Tuning a minibinder against a Burkholderiales response regulatory domain

A loop proline is the most distinctive residue of this site, offering a rigid, nonpolar ring next to a backbone carbonyl that can accept a hydrogen bond. It belongs to a response regulatory domain-containing protein from Burkholderiales, and beside it lies a helix with a hydrophobic face and charged residues at either end. The design is a helical minibinder of 87 residues. All structures here are modeled, so read every effect on binding as a prediction rather than a measurement.

Target sequence: MAASSSSSHPDQERPAVPSGVVRAPLNPDTAAAGGLQPLRVLVAEDDRVQQVLLSAHLEACGCLVDIAEDGEEALQAWREHRHRLVITDCRMPRMDGYAFARALRAEPGGTAVRLVGTSADTDDAPLALAAGMERLLQKPVSPGELAALCEAVRRG

Starting binder sequence: MTEEEKVEEFEEALRRFKENFRKLMRRPEVDDREVFVYFIVAVKAILRYFRKNGGRLDPEQRERAMKGFEKFIEEVEEMLEERRENQ

Co-folded model of the target and the binder:
Amino acid sequence: MAASSSSSHPDQERPAVPSGVVRAPLNPDTAAAGGLQPLRVLVAEDDRVQQVLLSAHLEACGCLVDIAEDGEEALQAWREHRHRLVITDCRMPRMDGYAFARALRAEPGGTAVRLVGTSADTDDAPLALAAGMERLLQKPVSPGELAALCEAVRRG
Amino acid sequence: MTEEEKVEEFEEALRRFKENFRKLMRRPEVDDREVFVYFIVAVKAILRYFRKNGGRLDPEQRERAMKGFEKFIEEVEEMLEERRENQ
């Protein structure tokens, strides 16, 4: 059985509708939530301990996690898998998260990506937003914050 | 990586977890369920990582790692008690 990295969002939040909703059969590229097509998340983080912690919490949300250790690796991984959710540390060696965000937003399809920054200090928020991140979260990112991000991407 | 370096990495992971855990517990929007989830998921991941990368340790290094983990558990219990008293 083939798996796809495509992310789709379920219709759980829609109001109840008396007439039945006929959904097209799921396929690997458009699968809804429920484990058929887990959300694939890119994490750009150079710190081994932070990689382990963040990956574990995203996996607990039902995600597959790709790790990149700098912005160049992150950009290459994104080009290969087209992640719809990307979480990047702001400070990384070689190519930092700000440079990565700018490069990602310049790519075809990059403007549609949910790109979230993380930092020990939220004073970086203006720089993060200017670089194209939609938000800056303070470390540690809570399980609730991660779940909300994943759910938002799954809904579309 | 030497056995000492592997144990040092484990101790650092526990220390980093404690710092994060304390910060998380101070956030007013974080409830007990999130605290529990954060703790369980993180500790399991740290232990899995250490076993995967620690290999066999000589008795001295194994004892050091175990003592470090025991102290870590005691400190987490203290942090949870402090949270309960401040609620």

The starting binder uses its first two helices and the loop between them. The first helix runs from target Asp47 and Val49 to that proline, Pro140, and the loop reaches target Glu145. The second helix begins against target Ser142 to Gly144, then follows the target helix from His57 back to Arg48. Each variant is built on and compared with the template, meaning the best design so far.

Glu34→Arg/Ala42→His/Ile46→Thr/Tyr49→Met is predicted to impair binding severely. In the template, binder Glu34 hydrogen bonds to target Ser142 and the backbone of Gly144, at the start of a helix where a carboxylate is generally welcome. Arginine would probably suit that spot poorly. However, the variant cannot be placed reliably on the target, and the other replacements alter side chains facing the target helix, so the blame cannot be assigned.

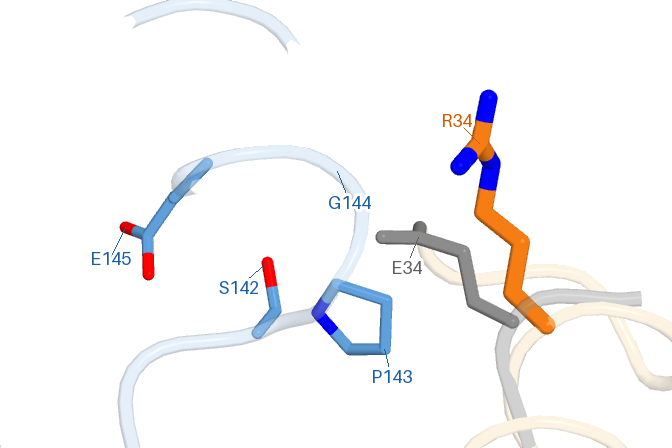
Glu34→Arg is laid onto the template's pose near target Ser142, Gly144 and Glu145, with the old side chain gray, the new one orange and target residues blue. In every panel, a dashed line is a polar contact in that particular model; the text follows the consensus of the predictions, so the two can differ.

With Val37→Phe/Tyr38→Ile/Val41→Trp/Ile46→Phe, predicted binding is greatly reduced. These binder positions form the hydrophobic face of the second helix: Val37 rests on target Pro143, Tyr38 on His57 and both Pro140 and Pro143, Val41 on Ala56 and His57, and Ile46 on Leu53. No trustworthy complex emerges. Plausibly the added rings crowd this face while the ring that already fits is taken away.

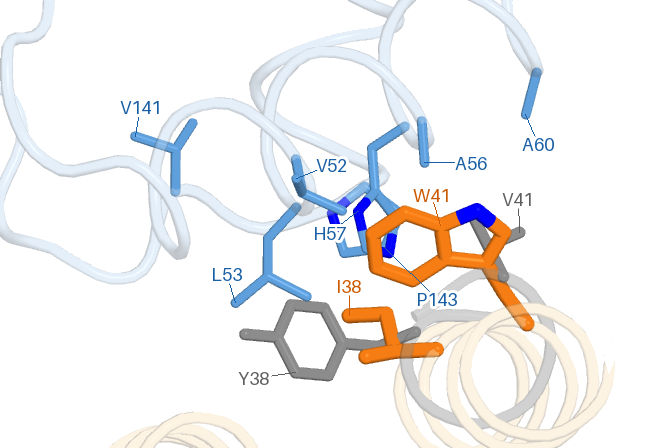
Val41→Trp and Tyr38→Ile are overlaid on the template's pose beside target Leu53, Ala56, His57 and Pro143.

Arg16→Lys/Val37→Thr/Tyr38→Phe/Met66→Leu leaves predicted binding essentially unchanged, and the template stays. Binder Lys16 keeps the salt bridge to target Asp47 and the contact with Val49, while binder Thr37 still meets target Pro143. Binder Phe38 retains the tyrosine's contacts, including a hydrogen bond to target His57 that uses the binder backbone and needs no hydroxyl. Binder position 66, on the third helix, makes no lasting contact either way.

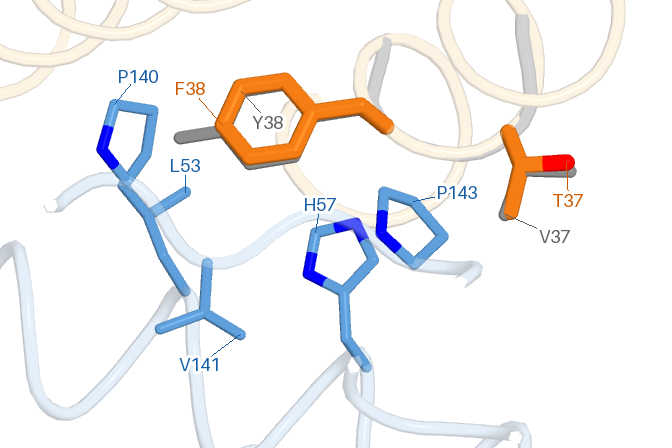
Tyr38→Phe and Val37→Thr appear near target His57, Pro140 and Pro143, with the old binder laid onto the new pose.

Ala13→Arg/Tyr49→Phe is predicted to be very harmful. In the template, binder Ala13 lies against target Val49, and binder Tyr49 against target Arg48 and Val52. The variant has no dependable pose to inspect. A long, positive side chain at position 13 could be repelled by target Arg48, although the loss of the tyrosine hydroxyl may also contribute.

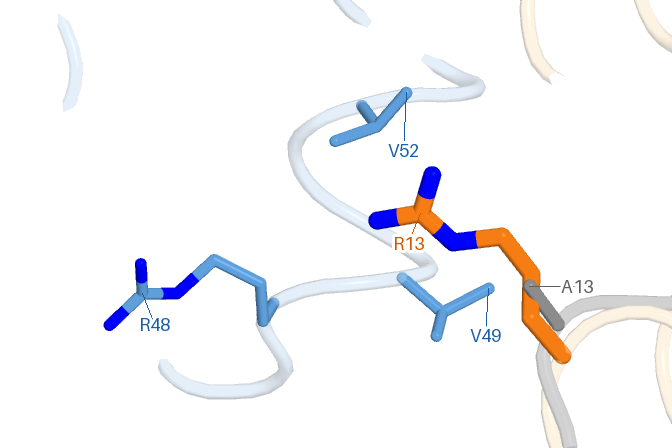
Ala13→Arg is placed on the template's pose next to target Arg48, Val49 and Val52.

Lys6→Glu alone reduces predicted binding. Neither side chain at this first-helix position stays in contact with the target. Elsewhere, binder Phe17 gains contact with target Val49 and Leu53, and binder Tyr38 with Leu53, while binder Ala13, Ile46 and Tyr49 lose their hold on target Val49, Leu53 and Val52, respectively. The contacts do not explain how the replacement causes this rearrangement.

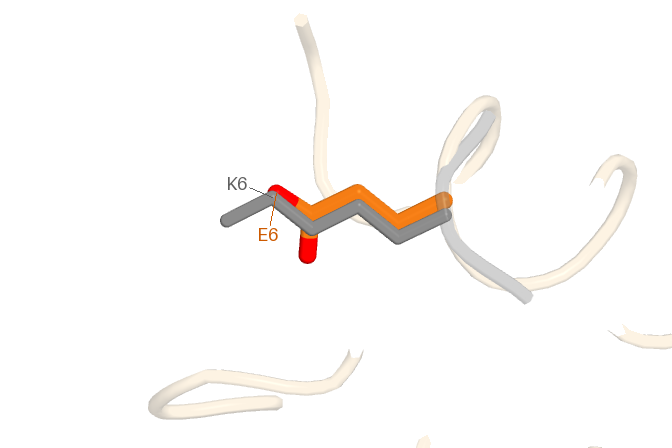
Lys6→Glu is shown with the old binder laid onto the new pose and no target residue close enough to draw.

For Leu24→Phe/Tyr38→Phe, predicted binding is sharply reduced, and the binder's placement becomes uncertain. Binder Leu24 normally fits against target Pro140 and Ser142. Since Phe38 is tolerated in an earlier combination, suspicion falls on position 24, where a larger, stiffer ring may sit badly against the target loop.

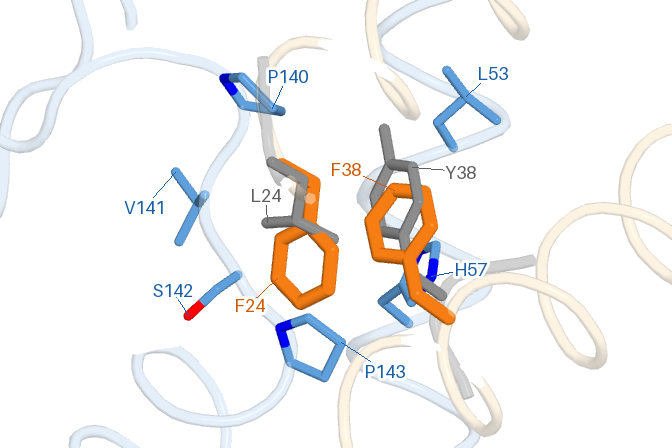
Tyr38→Phe and Leu24→Phe are laid onto the template's pose near target His57, Pro140, Ser142 and Pro143.

Arg27→Asn/Tyr49→Glu is predicted to impair binding heavily. From the binder loop, Arg27 hydrogen bonds to the backbone of target Pro140 and forms a salt bridge with Glu145. Asparagine lacks both its reach and its charge, and glutamate at binder position 49 offers less nonpolar surface to target Val52. Either loss could matter, and there is no reliable model of the complex to tell them apart.

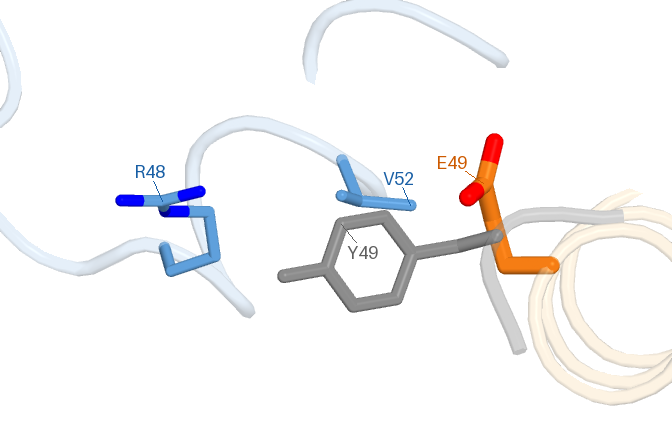
Tyr49→Glu is overlaid on the template's pose beside target Arg48 and Val52.

Tyr49→Ile is predicted to be harmless, with no clear gain, so the template stays. The isoleucine gives up the tyrosine's contact with target Arg48 but still covers target Val52. This suggests that the position does not need an aromatic ring.

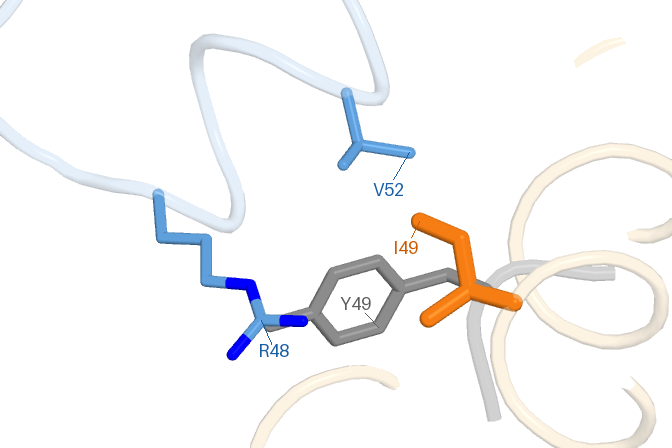
Tyr49→Ile is shown with target Arg48 and Val52.

Tyr38→Phe/Tyr49→Ile improves predicted binding and becomes the template. Binder Phe38 keeps the tyrosine's partners and adds target Leu53, while binder Ile49 sits on target Val52. Binder Phe17 now settles against target Val49, Val52 and Leu53, as binder Ala13 and Ile46 draw away from Val49 and Leu53. Ile49 alone is neutral, so Phe38 appears to make the difference here, perhaps because a ring without a hydroxyl better suits the hydrophobic patch. Its earlier combinations bring no gain, so the benefit seems to depend on context.

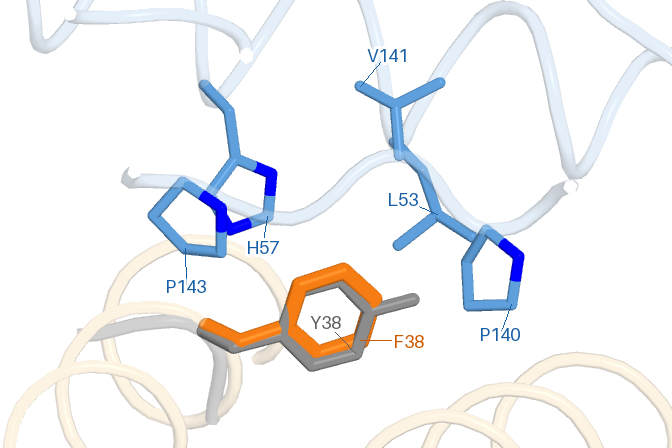
Tyr38→Phe is shown among target Leu53, His57, Pro140 and Pro143.

Arg16→Trp/Glu34→His/Ala42→Ile/Ile49→Met is predicted to be strongly harmful, and it yields no convincing pose. Tryptophan cannot reproduce the salt bridge from binder Arg16 to target Asp47, and histidine is a doubtful substitute for the carboxylate facing target Ser142 and Gly144. Losing these polar anchors together is a likely cause, though none of the replacements is isolated.

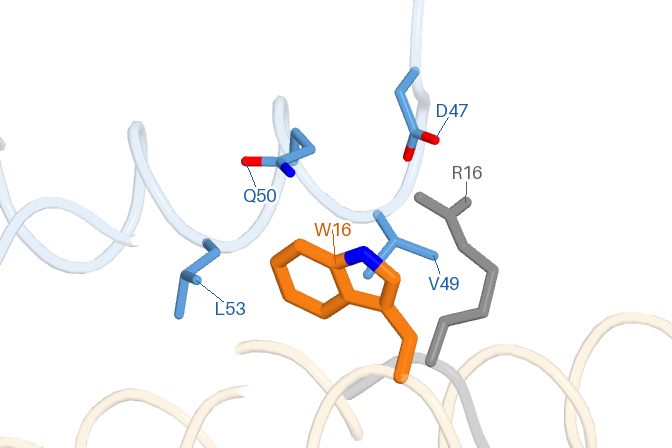
Arg16→Trp is shown near target Asp47, Val49, Gln50 and Leu53.

Ala13→Asp is predicted to improve binding and is carried forward. Where the alanine only grazes target Val49, the aspartate rests against it and forms a salt bridge with target Arg48. Binder Glu9 also comes into contact with that arginine, and binder Glu34 with target Pro143. Charge complementarity is the natural inference, and it fits the poor result of the variant carrying arginine at position 13.

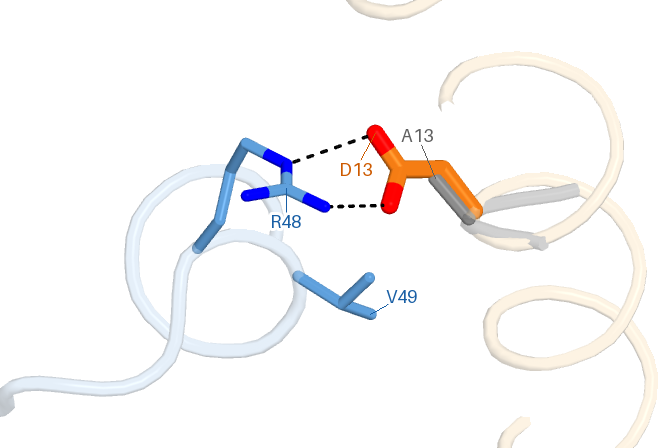
Ala13→Asp is shown beside target Arg48 and Val49.

With Asn20→Trp/Leu24→Trp/Val41→Phe/Arg48→Trp, predicted binding is reduced by a wide margin. The binder shifts, Trp20 lacks the hydrogen bond that Asn20 makes to target Gln50, and Trp24 loses target Ser142. Binder Phe41 and Trp48 pick up contacts in the target's N-terminal stretch, between Gln12 and Pro18, while binder Asp13, Arg16 and Phe17 all leave target Val49. The new contacts, including a salt bridge from binder Arg16 to target Asp46, apparently do not make up for the disturbed fit.

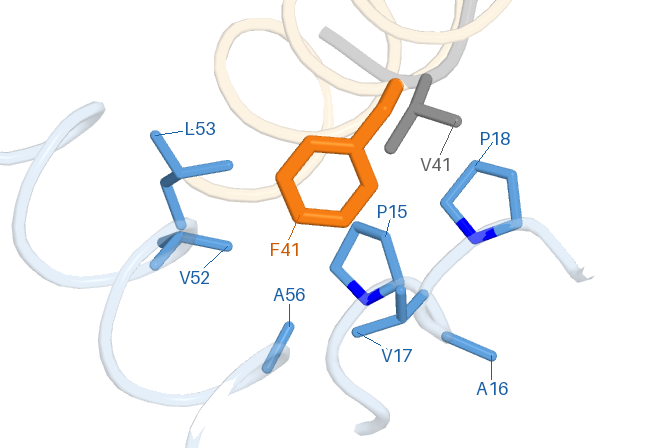
Val41→Phe appears near target Pro15, Pro18, Val52, Leu53 and Ala56, with the old binder laid onto the new pose.

After Met1→Gln, predicted binding is about unchanged, and the template stays. Neither residue at the binder's N-terminus has a steady partner on the target.

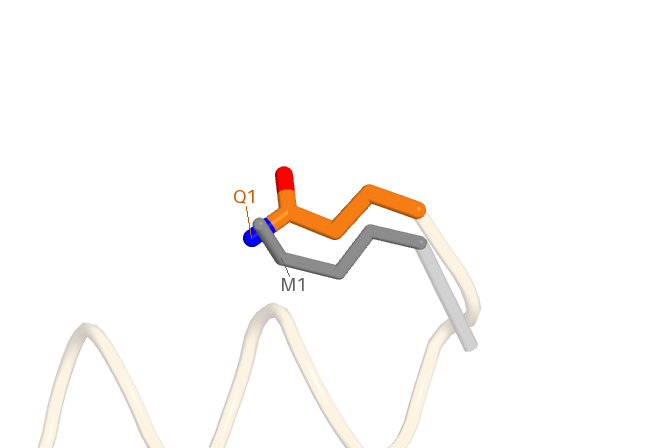
Met1→Gln is shown with no target residue near enough to draw.

Met1→Gln/Lys6→Glu/Ala42→Met/Lys52→Val is predicted to be helpful, and all four replacements enter the template. Binder Ala42 hardly reaches target Leu53 and His57, whereas the longer, flexible methionine lies against Leu53. Meanwhile, binder Phe38 loses its backbone hydrogen bond to target His57, and binder Val41 loses contact with target Ala60. Met42 is the only new residue with a steady target contact, which makes it a plausible but unproven source of the gain. Note that Lys6→Glu is unfavorable alone on the earlier template, so being carried forward does not show that it helps.

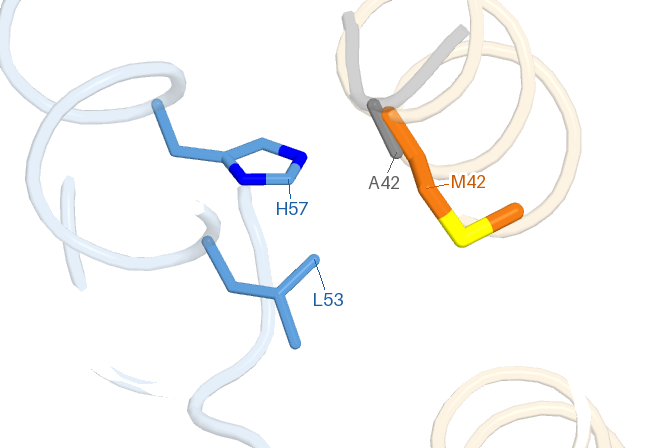
Ala42→Met is shown with target Leu53 and His57.

Arg16→Lys/Lys23→Gln/Leu24→Phe/Glu34→Asp is predicted to impair binding. Although the replacements look conservative, the binder moves. The shorter Asp34 loses the hydrogen bonds to target Ser142 and Gly144, Gln23 only brushes target Pro140, and Lys16 misses target Asp47. Binder Phe24 adds contact with target Pro143, evidently without compensating. Lysine at position 16 holds the salt bridge in an earlier variant, so its loss here may follow from the shift.

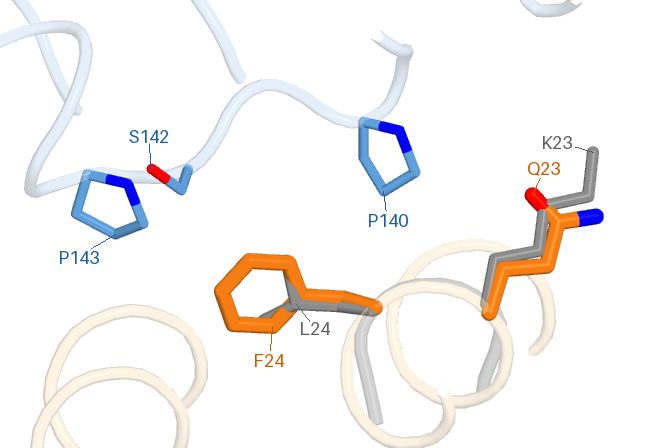
Leu24→Phe and Lys23→Gln appear beside target Pro140, Ser142 and Pro143, with the old binder laid onto the new pose.

Ile49→Arg leaves predicted binding roughly unchanged and is not adopted. The arginine still touches target Val52, presumably through its aliphatic stem, but brings a positive charge close to target Arg48. That mismatch has no clear cost, perhaps because the charged tips can turn toward solvent.

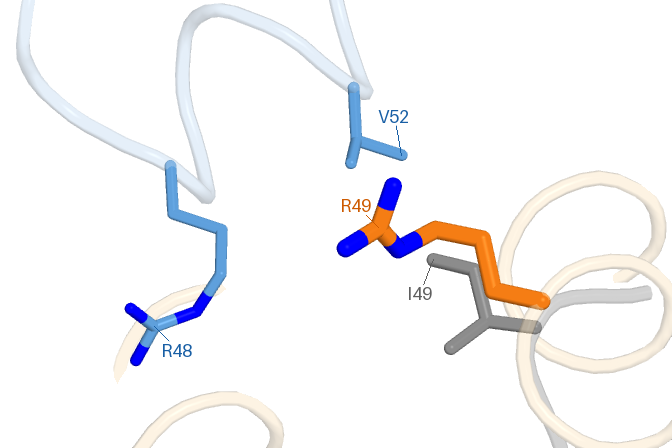
Ile49→Arg is shown next to target Arg48 and Val52.

The best design overall carries Met1→Gln/Lys6→Glu/Ala13→Asp/Tyr38→Phe/Ala42→Met/Tyr49→Ile/Lys52→Val. Its predicted binding is greatly improved over the start, and its interface is modeled with confidence.

Final binder sequence: QTEEEEVEEFEEDLRRFKENFRKLMRRPEVDDREVFVFFIVMVKAILRIFRVNGGRLDPEQRERAMKGFEKFIEEVEEMLEERRENQ

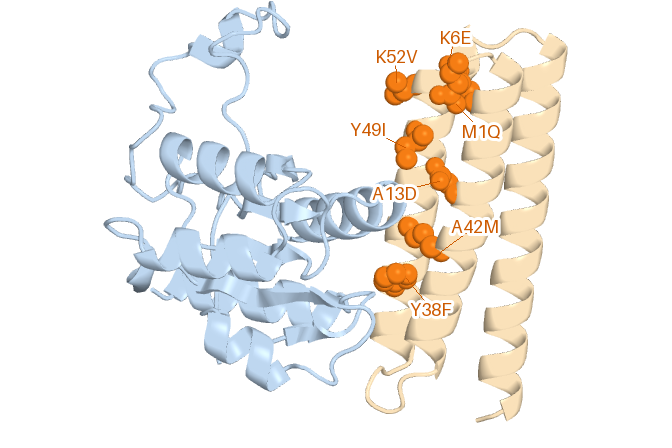
The whole final complex is shown with the target pale blue, the binder pale orange and the side chains that differ from the start as orange spheres.

For this target, the predictions favor a closely fitted hydrophobic center. Binder Phe17, Phe38 and Met42 gather around target Leu53, with Phe38 also spanning His57, Pro140 and Pro143. Moderately sized side chains surround them: binder Leu24 on target Pro140, Val37 on Pro143, and Val41 on Ala56 and His57. Binder position 49 is more permissive, since tyrosine, isoleucine and arginine can each cover target Val52.

Around that center, the favored design matches the target's polar groups. Acidic binder residues at 9 and 13 face target Arg48, while binder arginines at 16, 27 and 48 pair with target Asp47, Glu145 and Glu59. Binder Asn20 hydrogen bonds to target Gln50, and binder Glu34 has the length to reach target Ser142 and Gly144. The predictions argue against added aromatic bulk at binder positions 20, 24 and 41, positive charge at 13, and giving up the polar anchors at 16, 27 and 34, though each of those warnings comes from variants with several replacements at once.